# Nanobody mutations against a Bacteroidota ABM domain-containing protein

The target was an ABM domain-containing protein from Bacteroidota.

Target sequence: MSTTAEIICVAAEWRTRPEHVDTICRLMREAATAVRAHEPGNLLYVAHQDPKDPAHFLFYEQYANQAALDAHVASAHYKELVAAQIVPLLTERNVTLYRLLA

Starting nanobody, numbered sequentially along the chain: EVQLVESGGGLVQPGGSLRLSCAASGFTVSTSIMAWFRQAPGKEREFVAESIRADLISYGASVVGRFTMSRDDSKNTVYLQMNSLRAEDTAVYYCAAFPSVSPTTALLYWGQGTLVTVSS

Co-folded model of the target and the binder:
């Protein structure tokens, strides 16, 4: 079997209600810390807050391959922080996958 | 108009199986993020499963290995197959969606819920 790496890029765009902004910021920082500590297949995991709209956020992520992305969504920290706590507080959520071009 | 209609709830014995359905209208399931949550009486809402894509699915720790989420694009419907049911699975189960109805709008929508009771 070939083990050729294929980098998967993820843009996860989120919007929340104003009263949840501080909570989302804290959870996004915790998620970033956990990903860096526990996911060897994650190559990049960066949280962004829109300077014109504090309730609007972006995670930009890169994974070495599909198995690494699968491991991310199966991880305890994803389930406990993102799926269980962040997602129910969001009013909008878009997730777009890209291949690395340059 | 976005709508989510859950069905398939009911009374089942411990160890039994049940299949929940969530029929979607007003948007296309295959291009949307779909999820299941549940809420037992007196408890906070608990994450059960989410499908970011048909091939990218995550499960709550309490249900992994027992529950399977799937989609049927031809019926614009998602399912939750629940096996090896236990008393602690008793809850109202909610379908949730972030539909791709617009390039700039993927608002969170919830269904009305369907009750699952696991009891002898």
């Amino acid at each position: 079997m070939s083990t050729t790496a294929e980098i998967i890029c993820v843009a996860a765009e989120w919007r929340t209600r104003p009263e949840h902004v501080d909570t989302i910021c804290r959870l996004m920082r915790e998620a970033a810390t956990a990903v860096r500590a526990h996911e060897p297949g994650n190559l990049l995991y960066v949280a962004h807050q829109d300077p014109k709209d504090p309730a609007h956020f972006l995670f930009y992520e890169q994974y070495a391959n599909q198995a690494a992305l699968d491991a991310h969504v199966a991880s305890a920290h994803y389930k406990e922080l993102v799926a269980a706590q962040i997602v129910p507080l969001l009013t909008e959520r878009n997730v777009t996958l890209y291949r690395l071009l340059a | 108009e976005v709508q989510l209609v859950e069905s398939g709830g009911g009374l089942v014995q411990p160890g039994g199986s049940l299949r929940l359905s969530c029929a979607a209208s007003g948007f296309t399931v295959s291009t949307s993020i779909m999820a299941w949550f549940r809420q037992a009486p007196g408890k906070e809402r608990e994450f059960v499963a989410e499908s970011i894509r048909a091939d990218l699915i995550s499960y709550g720790a309490s249900v992994v290995g027992r529950f399977t989420m799937s989609r049927d694009d031809s019926k614009n419907t998602v399912y939750l197959q629940m096996n090896s049911l236990r008393a602690e699975d008793t809850a109202v189960y909610y379908c949730a969606a972030f539909p791709s109805v617009s390039p700039t709008t993927a608002l969170l929508y919830w269904g009305q819920g369907t009750l699952v009771t696991v009891s002898s």

All structures and outcomes here are computed predictions, plausible but untested by experiment.

## Round 1: L107->V

L107->V was predicted to make binding about the same. In CDR3, leucine had rested against target E92, whereas the shorter valine only grazed target T91, suggesting that the lost packing mattered little. The starting design remained the parent, the design on which further mutations were made.

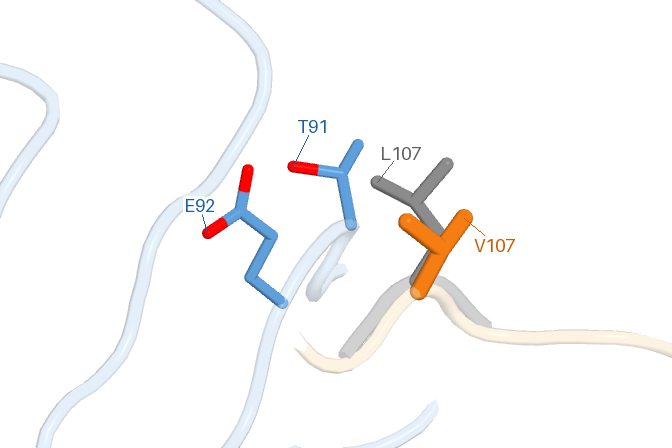
L107->V beside target T91 and E92, with the old side chain gray, the new one orange and target residues blue. The close-ups each come from a single predicted structure, whose polar contacts are dashed; some don't hold up in repeat predictions, and the text doesn't count them.

## Round 2: L56->W + T105->D

The modelled interface of L56->W + T105->D was much worse than the parent's, with no reliable pose. L56 in CDR2 had lain against helical target residues L69 and V73, where tryptophan may be too bulky. T105 in CDR3 had brushed target E92, which could repel an aspartate.

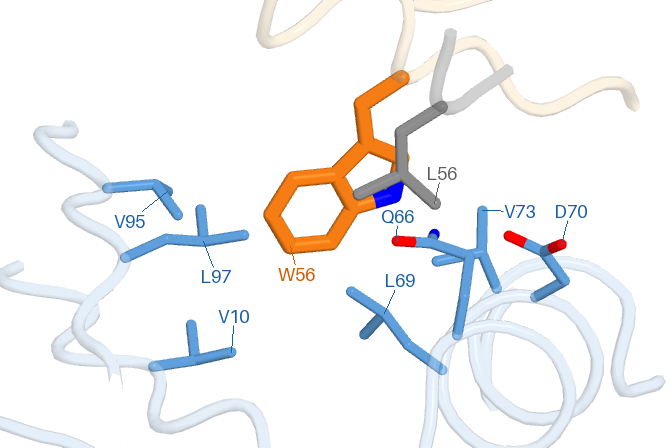
L56->W with target L69, D70 and V73.

## Round 3: E50->Y + T104->K

For the E50->Y + T104->K variant, predicted affinity declined steeply, and its placement was uncertain. E50 in CDR2 had hydrogen-bonded to target Y78 and formed a salt bridge with target R93, which an uncharged tyrosine cannot do. T104 in CDR3 had only skimmed target E92.

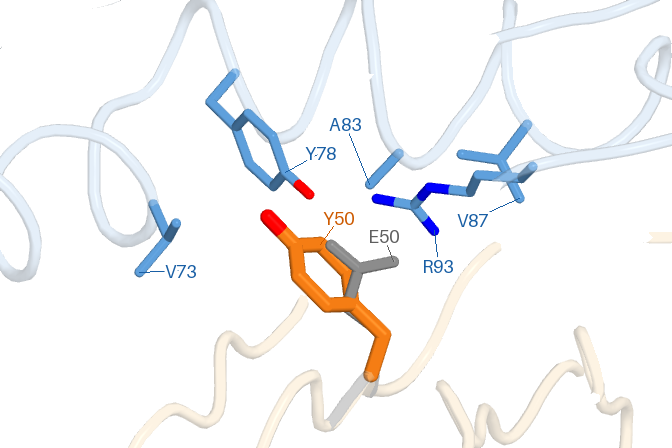
E50->Y overlaid on the parent's pose, with target Y78 and R93.

## Round 4: D55->A + L107->V

The D55->A + L107->V variant's predicted affinity decreased. This time valine kept leucine's packing on target E92, while alanine lost D55's faint contact with target D70. Since L107->V alone had been neutral, D55->A in CDR2 was the likelier cause, though so small a contact does not explain the drop.

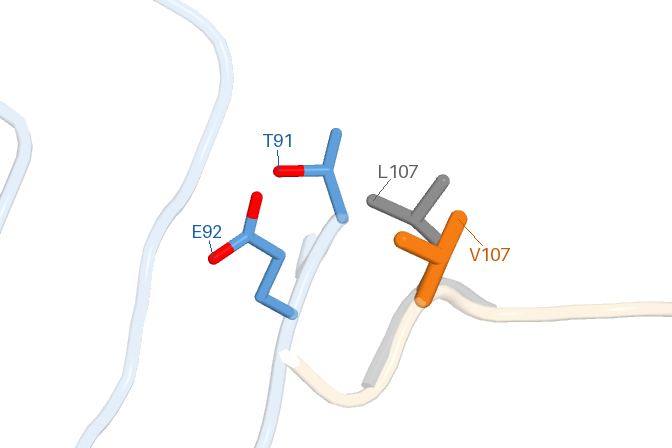
L107->V with target T91 and E92.

## Round 5: R53->F

R53->F was a predicted gain for binding. The CDR2 arginine had leaned on target L97, and phenylalanine covered both V95 and L97 on that strand. A nonpolar ring probably suits this hydrophobic patch better than a charged group. Although binder S58 stopped packing on target Y78, this variant became the parent.

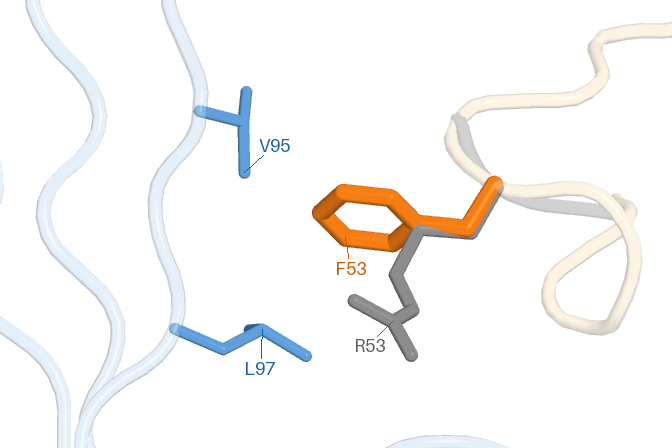
R53->F with target V95 and L97.

## Round 6: I33->Y

I33->Y made predicted binding far weaker. In CDR1, isoleucine had sat against target R93 and V95, whereas tyrosine met R93 and V87. Binder I52 moved from target V95 to V73 and Y78, and binder E50 lost its salt bridge with target R93. The larger ring seems to have unsettled the centre of the interface.

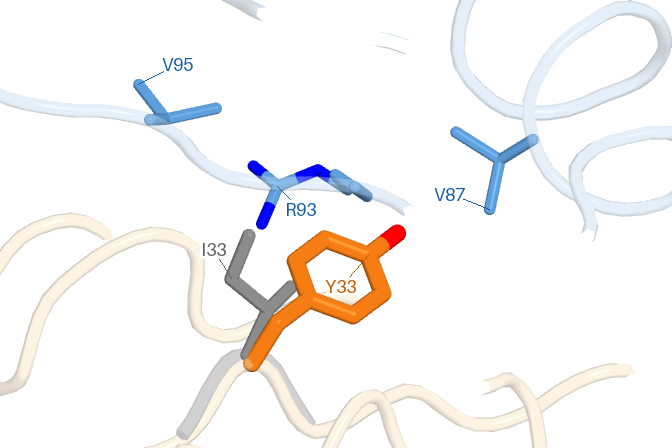
I33->Y with target V87, R93 and V95.

## Round 7: E50->D + S100->R

The modelled interface of E50->D + S100->R was better than the parent's. Aspartate gave up packing on target Y78 but kept both the hydrogen bond to it and the salt bridge with target R93. In CDR3, S100 had made no lasting contact, while the longer arginine hydrogen-bonded to target N94. Binder S58 also regained its packing on target Y78. Either mutation may have driven the gain, and both were carried forward.

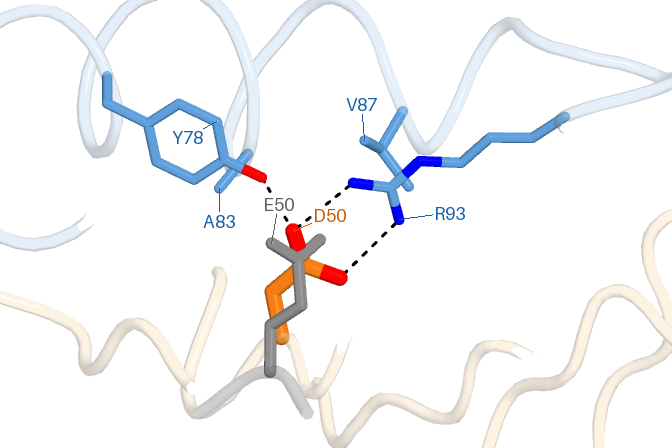
E50->D with target Y78 and R93.

## Round 8: I52->T + Y59->Q + L108->F

For the I52->T + Y59->Q + L108->F variant, computed affinity declined sharply, and no dependable pose emerged. Y59 in CDR2 and L108 in CDR3 had bonded to target K79 and T91, respectively, through backbone atoms that the new residues also have. I52 in CDR2 had covered target V95, for which a smaller, polar threonine may be a poorer partner.

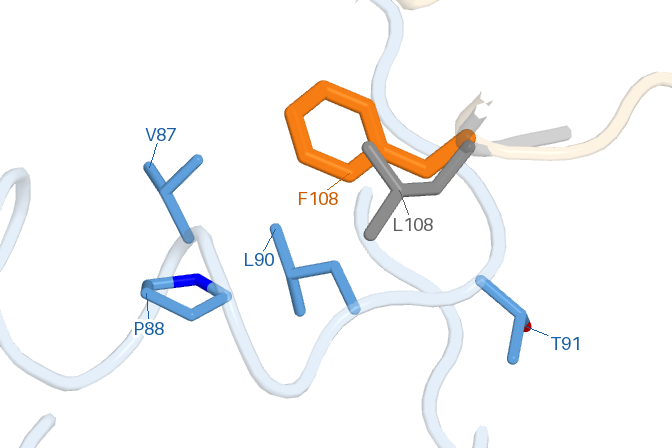
L108->F overlaid on the parent's pose, with target V87, P88, L90 and T91.

## Round 9: L56->M + F98->V

The L56->M + F98->V variant's expected affinity decreased greatly, and the model could not place it with confidence. F98 in CDR3 had spanned target V87, L90, E92 and R93, probably too wide an area for valine. Methionine kept position 56 hydrophobic, but its flexibility may also have cost some fit at target L69 and V73.

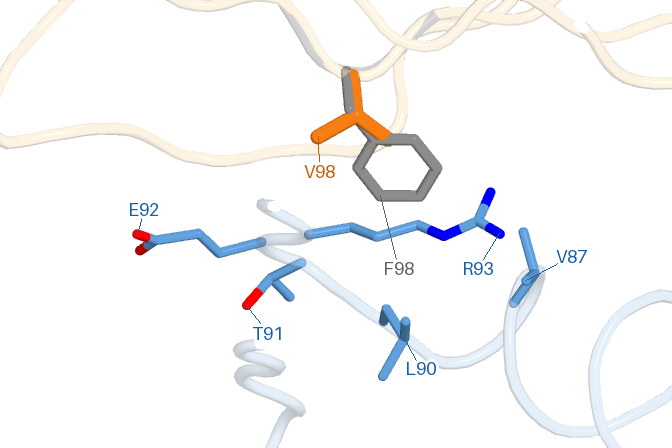
F98->V overlaid on the parent's pose, with target V87, L90, E92 and R93.

## Round 10: S58->Q + L107->G

S58->Q + L107->G was a large predicted loss for binding. In CDR2, glutamine kept serine's hydrogen bond to the backbone of target V73, but its packing shifted from target Y78 to A74 and K79. Glycine formed a backbone hydrogen bond with target T91, which leucine had only grazed. Binder R100 lost its bond to target N94, and framework F47 left target K79, so the new contacts may have come at the cost of overall fit.

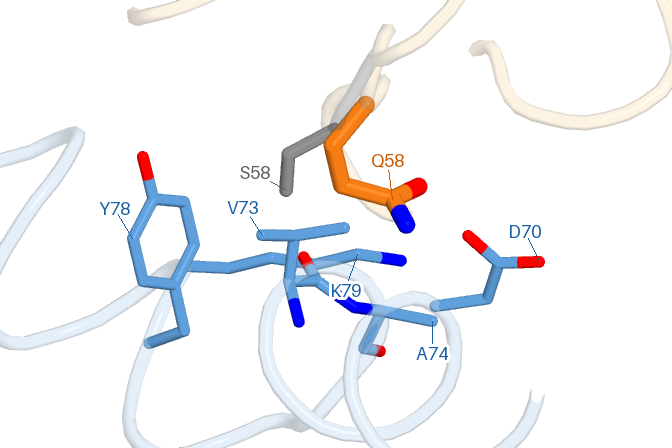
S58->Q with target V73, A74, Y78 and K79.

## Round 11: L56->A + F98->Y + R100->K

L56->A + F98->Y + R100->K made computed binding much weaker, with no trustworthy pose. Alanine offers less surface to target L69 and V73, tyrosine brings a hydroxyl to a ring near hydrophobic target V87 and L90, and lysine might miss target N94. Any of these could have contributed.

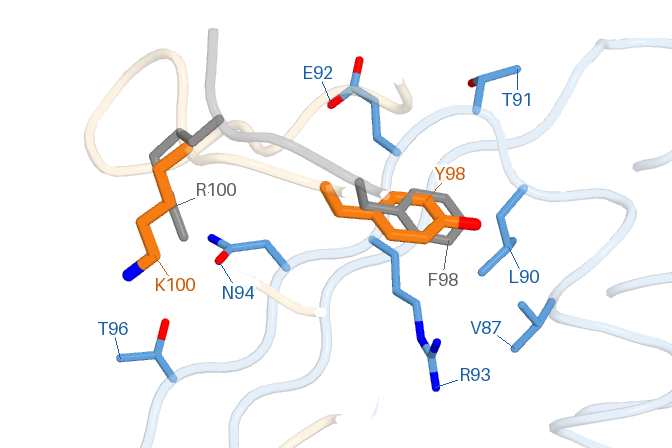
F98->Y + R100->K with target V87, L90, E92, R93 and N94.

## Round 12: L56->V + S58->V

The predicted interface of L56->V + S58->V was far worse than the parent's. V56 kept target V73 but no longer reached L69. V58 packed against target V73, Y78 and K79 but, lacking a hydroxyl, lost the hydrogen bond to the V73 backbone. Binder D50 also lost its bond to target Y78, and binder I52 left target V95. The added packing apparently could not repay these losses.

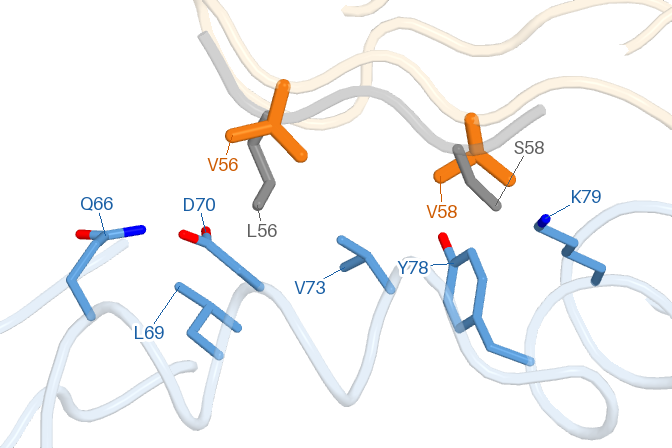
L56->V + S58->V with target L69, V73, Y78 and K79.

## Round 13: D50->Y

For the D50->Y variant, predicted affinity declined heavily, and the pose was unreliable. This single mutation replaced the carboxylate that had engaged target Y78 and R93 with a bulky neutral ring. Lost charge, crowding or both could be responsible, and the result suggests that tyrosine alone could account for round 3.

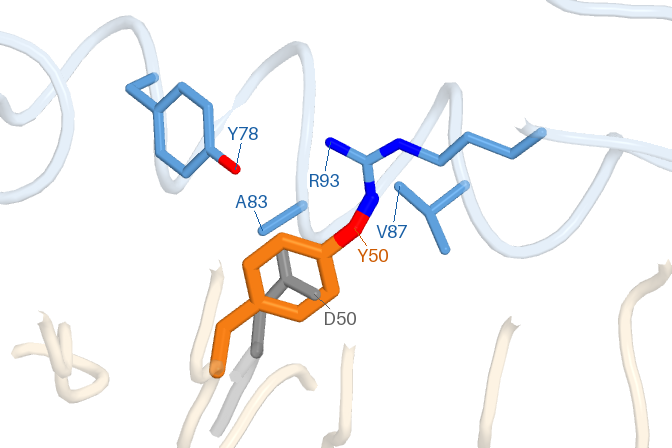
D50->Y with target Y78 and R93.

## Round 14: D50->K + L56->V

The D50->K + L56->V variant's modelled affinity decreased markedly, with no settled pose. Lysine would turn the attraction to target R93 into repulsion. Valine at position 56 had already fallen short of target L69 in round 12, so both mutations were suspect.

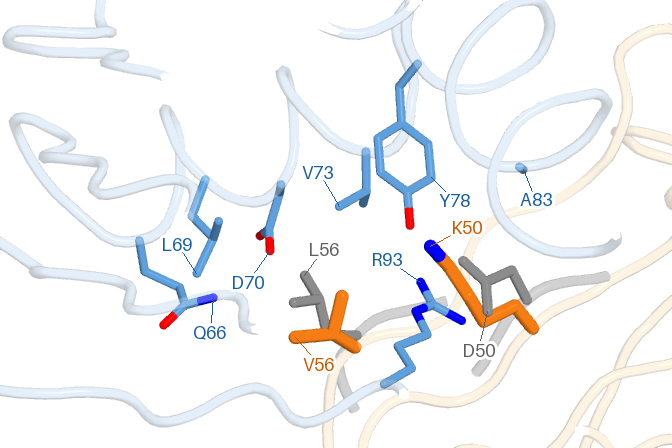
D50->K + L56->V overlaid on the parent's pose, with target L69, V73, Y78 and R93.

## Round 15: A54->P + P99->A + L107->R

A54->P + P99->A + L107->R was a predicted gain for binding. Positions 54 in CDR2 and 99 in CDR3 had no persistent target contact before or after. Leucine had grazed target T91, and arginine lightly touched both T91 and E92. These contacts explain little, although attraction to the acidic E92, or altered loop stiffness from adding and removing prolines, may have helped. All three mutations entered the parent.

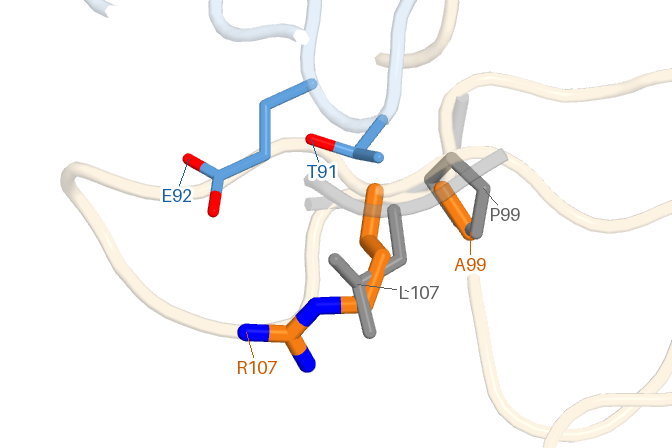
P99->A + L107->R with target T91 and E92.

## Round 16: S58->R + F98->L + R107->Y

S58->R + F98->L + R107->Y was expected to make binding far weaker, and its pose was uncertain. Arginine may be too long for serine's place beside target V73 and Y78. Leucine lacks the broad ring that had covered target V87 and L90, and tyrosine removed a positive charge near target E92. Their effects could not be separated.

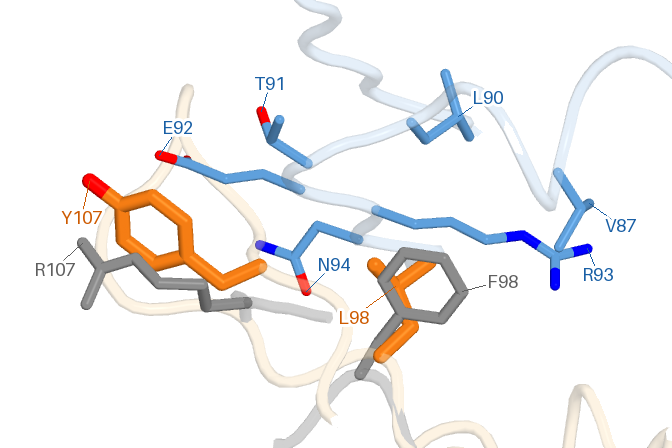
F98->L + R107->Y overlaid on the parent's pose, with target V87, L90, T91 and E92.

## Round 17: L56->V + S58->G + F98->Y

The computed interface of L56->V + S58->G + F98->Y was much worse than the parent's, and no convincing pose was found. Both CDR2 mutations trimmed side chains facing the target helix at L69 and V73, with glycine removing serine's hydroxyl. Tyrosine again added polarity near target V87 and L90.

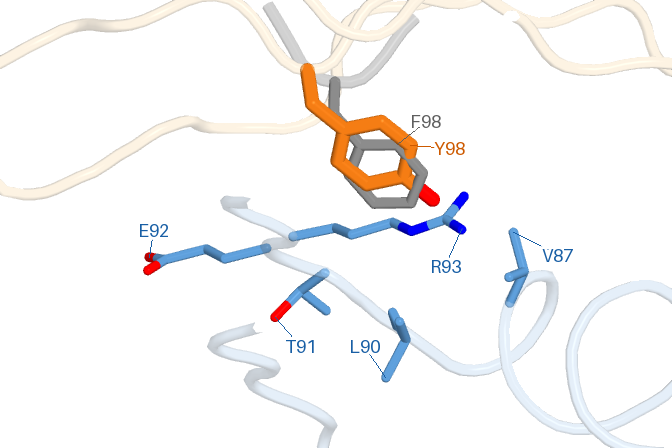
F98->Y with target V87, L90, E92 and R93.

## Round 18: I52->R + I57->F

For the I52->R + I57->F variant, predicted affinity declined severely, leaving its placement in doubt. Arginine put a charge where I52 had met hydrophobic target V95, close to the positive target R93. I57, also in CDR2, had only brushed target V73, so its contacts say little about phenylalanine's part.

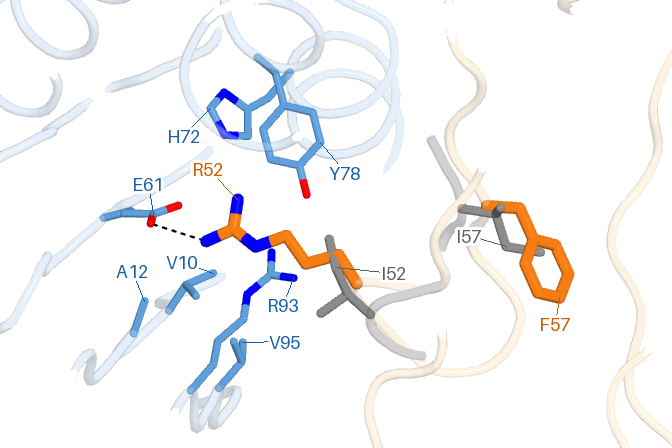
I52->R + I57->F with target Y78, R93 and V95.

## The final design

The best design came from round 15 and carried E50->D + R53->F + A54->P + P99->A + S100->R + L107->R. It had a confidently modelled interface and was predicted to bind far better than the starting nanobody.

Final sequence: EVQLVESGGGLVQPGGSLRLSCAASGFTVSTSIMAWFRQAPGKEREFVADSIFPDLISYGASVVGRFTMSRDDSKNTVYLQMNSLRAEDTAVYYCAAFARVSPTTARLYWGQGTLVTVSS

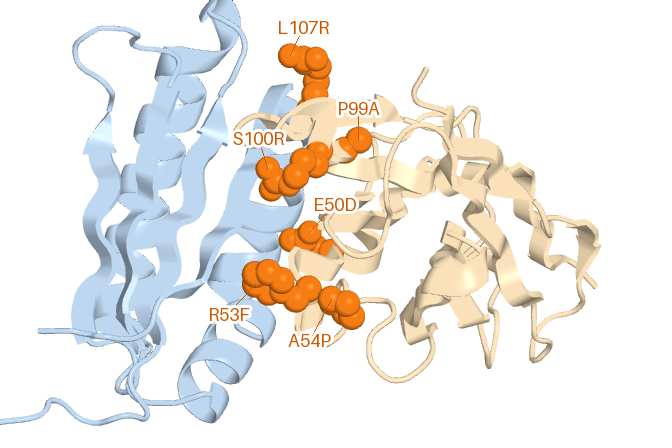
The whole final complex, with the target pale blue, the binder pale orange and the side chains that differ from the start as orange spheres.

## What the target wants from a binder

The predictions favor an acidic residue at binder position 50, paired with target R93 and Y78, and hydrophobic cover for the target strand: isoleucines at 33 and 52 on V95, and phenylalanine at 53 across V95 and L97. The preferred designs kept L56 on target L69 and V73, a small hydrogen-bond donor at 58, and F98 across target V87, L90, E92 and R93. Arginines at 100 and 107, near target N94 and E92, accompanied gains but were never tried alone.

Framework F37 and F47, neither of them varied, covered the helical target surface between K79 and P88. The backbones of binder Y59, A106 and L108 bonded to target K79, R93 and T91, respectively.

The predictions argue most directly against tyrosine at 33 or 50. Every variant that replaced I52, L56, S58 or F98 also fared far worse, but each carried several mutations, so the case for keeping any one of these residues is less certain.